# Substitutions in a minibinder against a SigE family sigma factor

The site on this SigE family RNA polymerase sigma factor from Actinomycetes mixed hydrophobic helical surfaces with acidic and basic side chains. A binder had to cover the greasy parts without burying an unpaired charge. All structures and effects here were computed by a prediction model, and none was measured.

Target sequence: MTEDDEAAFDEFLAARSTALLRTAILVCGASPHDAEDLVQNALEKIYRHWSRIRHDNPESYARKVVVNAAISVSRRRRVIQEITFARPPETPIDSPDVELRDTLLAELRRLPARMRAVLVLRYWEDLSENETAALMGCSAGTVKSQAARGLARIRARMGTLEGAWG

Starting binder, 82 residues: DDDDDDDDDDDDRKFMKALFEIILSEEDLREYRLRFFKSQIERLEEQKEEAENGDDDEQEEVLEAFDRAVRRLKRLKRKFME

Modelled complex:
Amino acid sequence: MTEDDEAAFDEFLAARSTALLRTAILVCGASPHDAEDLVQNALEKIYRHWSRIRHDNPESYARKVVVNAAISVSRRRRVIQEITFARPPETPIDSPDVELRDTLLAELRRLPARMRAVLVLRYWEDLSENETAALMGCSAGTVKSQAARGLARIRARMGTLEGAWG
Amino acid sequence: DDDDDDDDDDDDRKFMKALFEIILSEEDLREYRLRFFKSQIERLEEQKEEAENGDDDEQEEVLEAFDRAVRRLKRLKRKFME
């Protein structure tokens, strides 16, 4: 790897690490701590291949690496920790904003990992159905149905929760 | 009603985007940036300590390279953390 390649990677890291973390948090449905490790591991993988990918849409490559890793972490966590650790405590949160955020994160986490990833890619990353399908390795029809089901689940839960808050 | 799929998609997009923005607290992101830079600086300092145990002729150049990398990361940390 050349000195120029190293400088370009540093710039990529500075420009994109926060955006990758946001995507990882949303897809993983977990604490920022778990998302940090995931993003660091993804960035190390990107670095190993940097001279090849820096000229071939490195942001798209990085998004795919992070999303796939986040799905894997979320599935492992869901089987082991959600069953064992139960839900986060919902009682005495000092701030309404923190309570709302934790509640919304919990609802997002209840979705299957791939369904959650579709929602994030479609509505946070603003990818088209076709772009999302290519990243996820499925059909555009699958993306459309997963997005519709995910939205319906969240809207139904938010309707119940709005009554509790209002 | 005669609303198009685009109108329904706009409502769904606005709803999901607002939900995601509430989840993505800036305080949590600030904590991540702080921990990330701190972790990277510590790793470089550990690698520098390992290099200090070396006895070759190029040791000064290697140690100076670590110092430059640490200063760069500290500057980036200050820029993103204010």

Each mutant was built on and compared with the template, the best design up to that point.

## D12Q+F20W

Binder Asp12 touched target Leu151 and paired with Arg155. Binder Phe20 filled a target pocket lined by Leu26, Leu108, Leu119, Val120, Tyr123 and Trp124. Predicted binding after D12Q+F20W was weaker. No reliable pose emerged, so an oversized indole and a lost charge pair were only possible explanations.

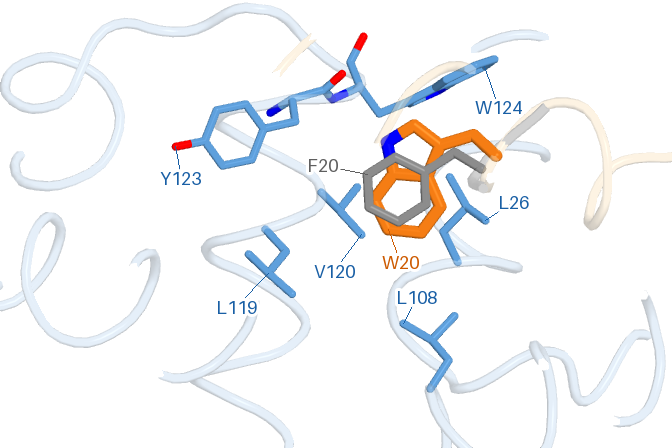
F20W beside target Leu26, Leu108, Leu119, Val120, Tyr123 and Trp124, with the old side chain gray, the new one orange and the target blue. These views use one predicted model apiece and draw its polar contacts as dashes; the text counts only contacts that most of the models share.

## K17I+F20L+R35H

Besides Phe20, this mutant replaced binder Lys17, which paired with target Asp126, and binder Arg35, which touched target His33 and paired with Glu36. For binding to the target, the combination was predicted to be detrimental. The model could not place it with confidence. Leucine may have underfilled the pocket, though salt bridges were also removed.

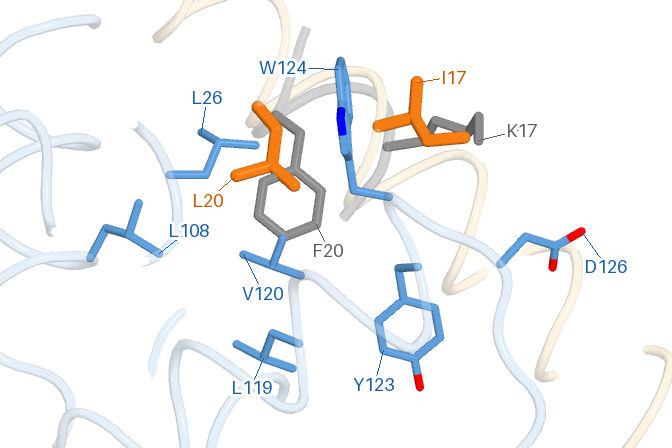
F20L and K17I near target Leu119, Tyr123, Trp124 and Asp126.

## L29Q+R35N

Binder Leu29 lay against target Arg22, and binder Arg35 against target His33 and Glu36. With L29Q+R35N applied, predicted binding stayed about flat, and the template was kept. Gln29 retained the Arg22 contact and added a hydrogen bond, while Asn35 only grazed Glu36. Either the Arg35 salt bridge mattered little or the new bond offset its loss.

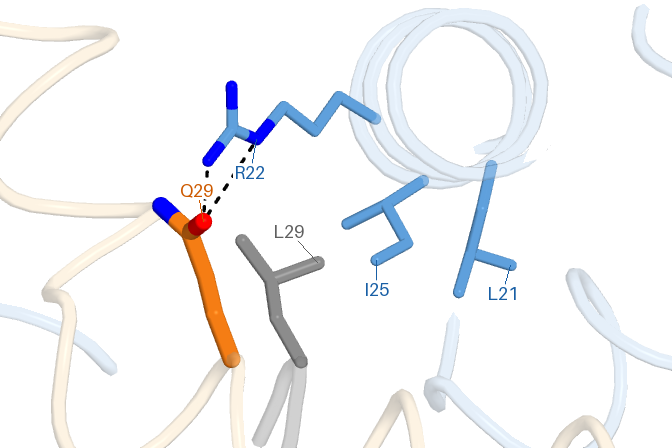
L29Q beside target Leu21, Arg22 and Ile25.

## D12E+R13E+Y32H

Binder Asp12 paired with target Arg155. Binder Arg13 paired with target Asp126, rested on Tyr123 and hydrogen-bonded to the backbone of Arg122, despite their like charges. Binder Tyr32 touched target Leu21 and Glu36. The mutant was expected to bind less readily and had no dependable pose. Placing an acid opposite Asp126 was a plausible, unisolated cause.

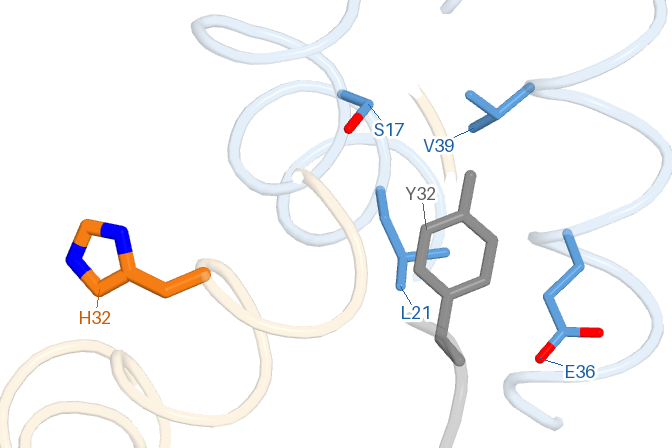
Y32H, laid onto the template's pose, with target Ser17, Leu21, Glu36 and Val39.

## D28E+Y32V

Binder Asp28 paired with target Arg101, and binder Tyr32 covered target Leu21 and Glu36. Between template and mutant, neither was clearly the better predicted binder, so the template stood. Glu28 preserved the salt bridge and reached target Pro32, while Val32 touched Leu21 and Pro32. An aromatic ring therefore seemed unnecessary at binder position 32.

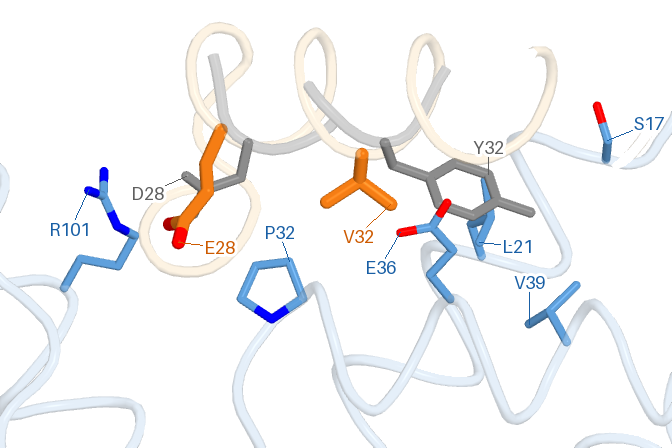
Y32V and D28E with target Leu21, Pro32, Glu36 and Arg101.

## A69R+R72V

In the binder's third helix, Ala69 had no steady target contact and Arg72 paired with target Asp10. Modelled binding after A69R+R72V was stronger, and this mutant became the template. Arg69 reached target Tyr47, whereas Val72 only brushed Asp10. Binder Arg43 also gained a hydrogen bond to target Gln40. These additions may have outweighed the lost salt bridge.

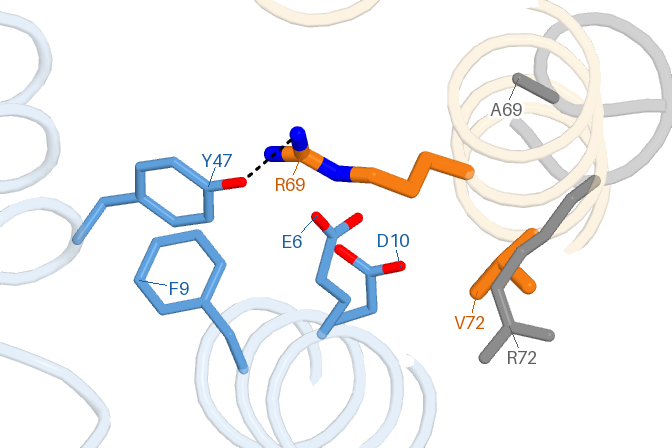
A69R and R72V beside target Glu6, Phe9, Asp10 and Tyr47.

## S25K+F37Y

Binder Ser25, in a loop, lightly touched target Arg101, and binder Phe37 skimmed target Ser17. The pair was about neutral for predicted binding and was not retained. Lys25 formed a salt bridge with target Asp97, and Tyr37 hydrogen-bonded to Ser17. Such polar bonds may barely repay the water they displace, and binder Arg69 also lost touch with target Tyr47.

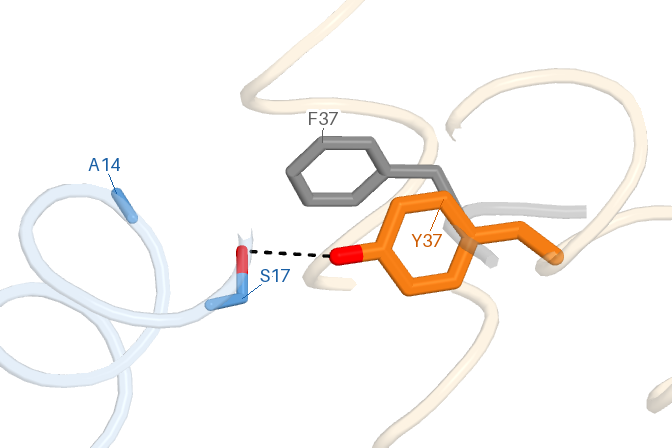
F37Y near target Ala14 and Ser17.

## Y32I+A65I

In the current template, binder Tyr32 rested on target Ile25 and Pro32, while binder Ala65 scarcely reached target Glu6. When both became isoleucine, predicted binding went up, giving a new template. Ile32 kept those neighbours and added target Glu36. Ile65 made only faint contact with target Glu6 and Tyr47. A branched aliphatic chain may have fitted position 32 well, although Val32 had brought no gain in its mutant and neither isoleucine was tested alone.

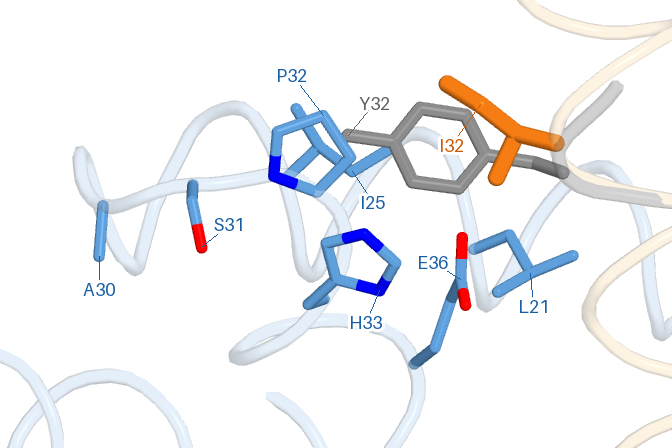
Y32I among target Leu21, Ile25, Pro32 and Glu36.

## F20R+I23L+F36Y

Binder Phe20 occupied its pocket, and Ile23 lay on target Leu104, Leu105 and Leu108. Binder Phe36 covered target Leu21, Glu36, Val39, Gln40 and Leu43. The mutant was predicted to bind far less readily. Its pose shifted, and Arg20 contacted only target Trp124. Leu23 exchanged Leu108 for Trp124, and Tyr36 kept just Glu36 and Val39. The hydrophobic pocket probably could not accommodate a charge, though the other substitutions may have contributed.

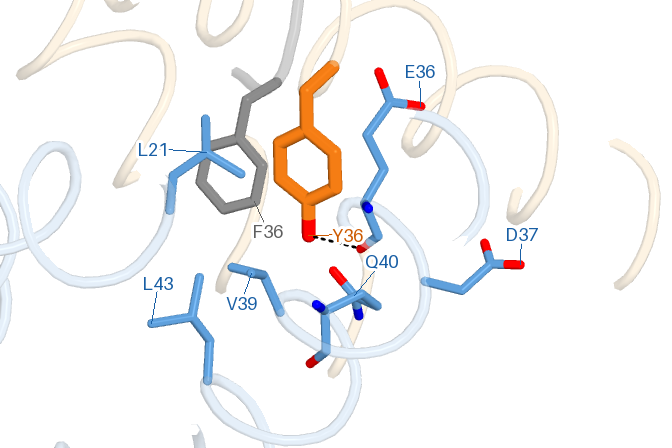
F36Y with target Leu21, Glu36, Val39, Gln40 and Leu43.

## D12Y+R13N+S39L

Binder Asp12 and Arg13 both touched target Tyr123 and paired with target Arg155 and Asp126, respectively. Binder Ser39 grazed target Gln40. Of the two designs, the template was by far the better predicted binder. Tyr12 hydrogen-bonded to Arg155, Asn13 kept only Tyr123, and Leu39 found little to touch. Losing the salt bridges and Arg13's backbone hydrogen bond to target Arg122 likely loosened the first helix.

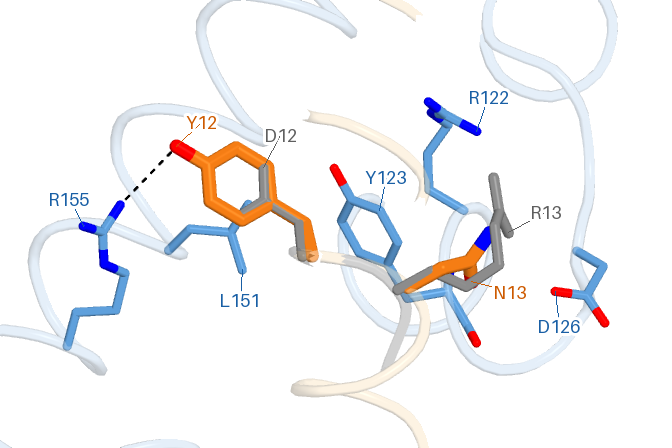
D12Y and R13N beside target Arg122, Tyr123, Asp126, Leu151 and Arg155.

## D9S+R35S+R68Q

Binder Asp9 paired with target Arg122 and hydrogen-bonded to Tyr123. Binder Arg35 paired with target Glu36, and binder Arg68 hardly touched target Glu6. Computed binding after these substitutions was weaker. Ser9 had no steady partner, while Ser35 and Gln68 made marginal contacts. Because an earlier mutant had tolerated losing Arg35, Asp9 seemed the likelier costly loss.

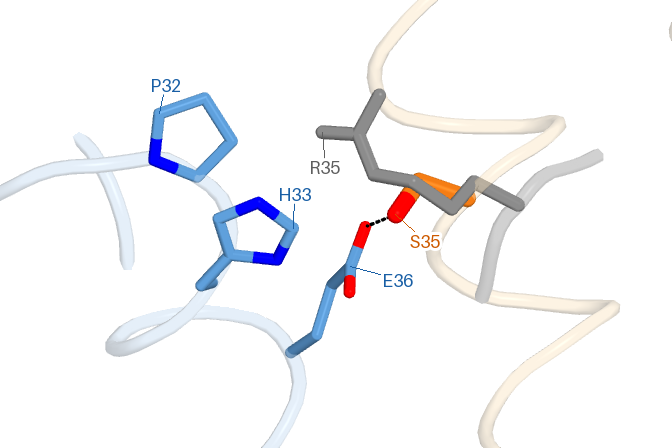
R35S near target Pro32, His33 and Glu36.

## D9Q+D12W+F20A

This mutant replaced binder Asp9 and Asp12, the partners of target Arg122 and Arg155, along with Phe20 in the pocket. The set was strongly detrimental to predicted binding. No trustworthy pose was obtained. Alanine would have left the pocket largely empty, and removing the acids may have compounded that.

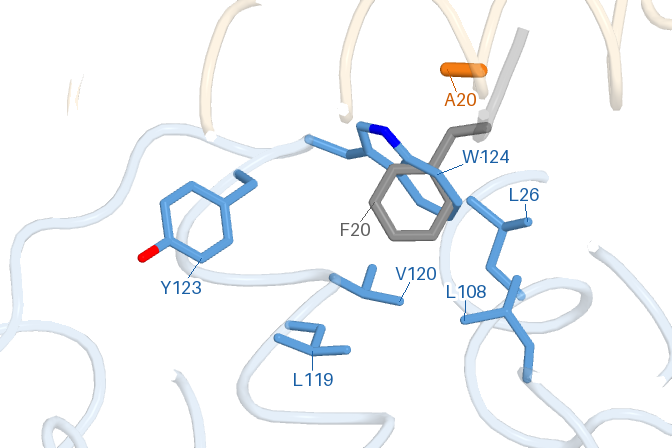
F20A among target Leu26, Leu108, Leu119, Val120, Tyr123 and Trp124.

## D11M+F36T

Binder Asp11 only brushed target Arg155, whereas binder Phe36 spanned target Leu21, Glu36, Val39, Gln40 and Leu43. With D11M+F36T applied, predicted binding went down. The binder shifted, leaving Thr36 against target His33 and Glu36, while Met11 remained peripheral. Threonine was probably too small and polar to cover the hydrophobic patch.

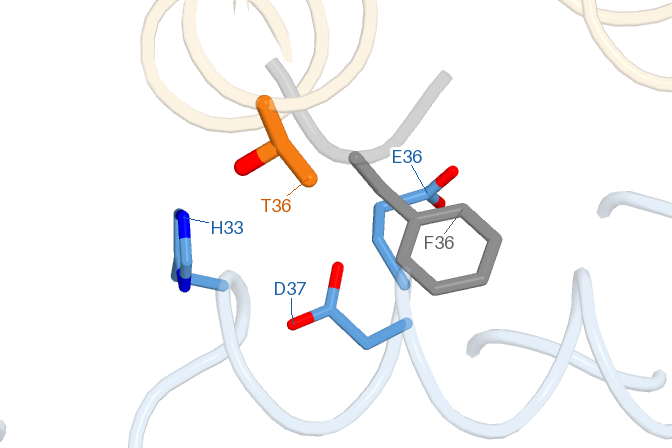
F36T with target His33, Glu36 and Asp37, the template laid onto the mutant's pose.

## D12N+K17R+Q40M

Binder Asp12 paired with target Arg155. Binder Lys17 paired with target Asp126 and hydrogen-bonded to the Tyr123 backbone, and binder Gln40 touched target Gln40. The mutant was expected to bind more readily and became the template. Asn12 stayed on target Tyr123 and Leu151 and hydrogen-bonded to Arg155, suggesting that a charge was optional there. Arg17 gave up the backbone bond but kept Asp126 and lay against target Trp124, a partner that suits a flat guanidinium group. Met40 still touched target Gln40.

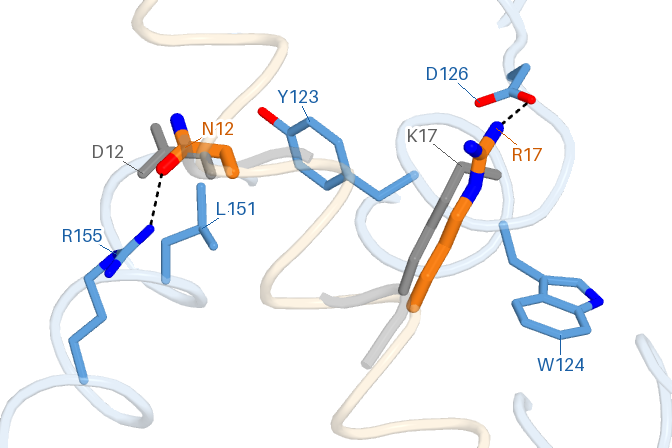
D12N and K17R beside target Tyr123, Trp124, Asp126, Leu151 and Arg155.

## I23V+L29F+L73V

Binder Ile23 rested on target Leu104, Leu105 and Leu108, with a backbone hydrogen bond to Arg101. Binder Leu29 touched target Arg22, and binder Leu73 grazed target Leu13. Of the two designs, the mutant was the better predicted binder and was carried forward. Val23 kept the leucine contacts without the hydrogen bond, and Val73 remained marginal. Phe29 spread over target Thr18, Leu21, Arg22 and Ile25, making its broader coverage the likeliest source of the gain.

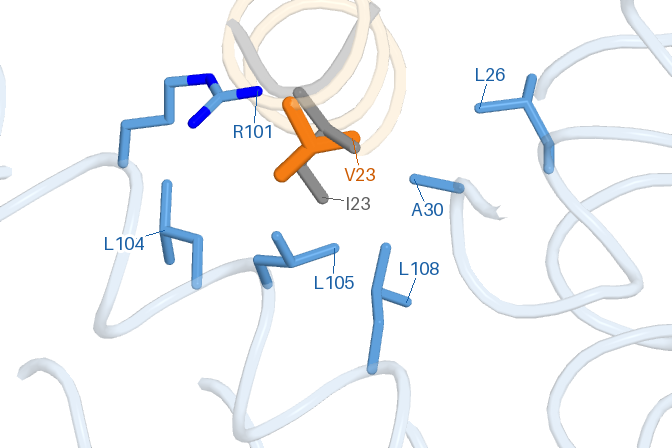
I23V near target Arg101, Leu104, Leu105 and Leu108.

## The resulting design

The best design overall combined A69R+R72V, Y32I+A65I, D12N+K17R+Q40M and I23V+L29F+L73V. It had a confidently modelled interface and far stronger predicted binding than the start.

Final binder: DDDDDDDDDDDNRKFMRALFEIVLSEEDFREIRLRFFKSMIERLEEQKEEAENGDDDEQEEVLEIFDRRVRVVKRLKRKFME

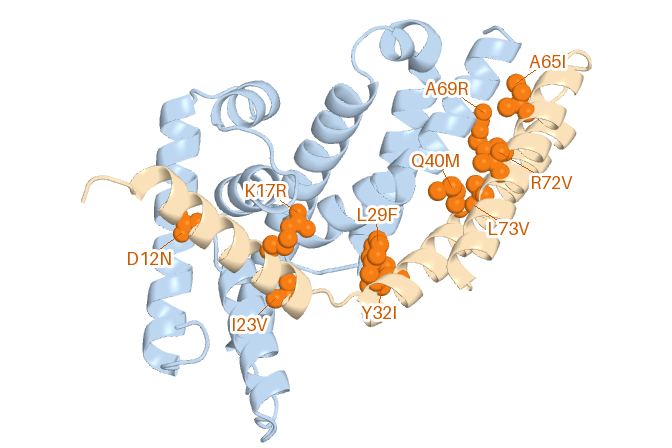
The final complex, with the target pale blue, the binder pale orange and side chains that differ from the start as orange spheres.

## What this target wants from a binder

Substitutions always came in groups, so preferences at single positions remained inferences. The predictions favored a hydrophobic first helix, with binder Phe20 in the pocket around target Leu119 and Trp124, flanked by binder Phe15, Met16, Leu19, Ile22 and a β-branched residue at 23. Around that core they favored binder Asp9 facing target Arg122, a small polar residue at 12 facing Arg155, and basic residues at 13 and 17 facing Asp126.

On the second helix, the predictions favored binder Phe29, Ile32 and Phe36 over target Leu21, Ile25 and Val39. On the third, they favored binder Arg69, which finally paired with target Glu6 and Asp10 and lay against Phe9, Leu13 and Tyr47.

The changes to avoid were replacements of binder Asp9, Arg13, Phe20 or Phe36 and bulky rings at position 12, since every mutant carrying one had weaker predicted binding.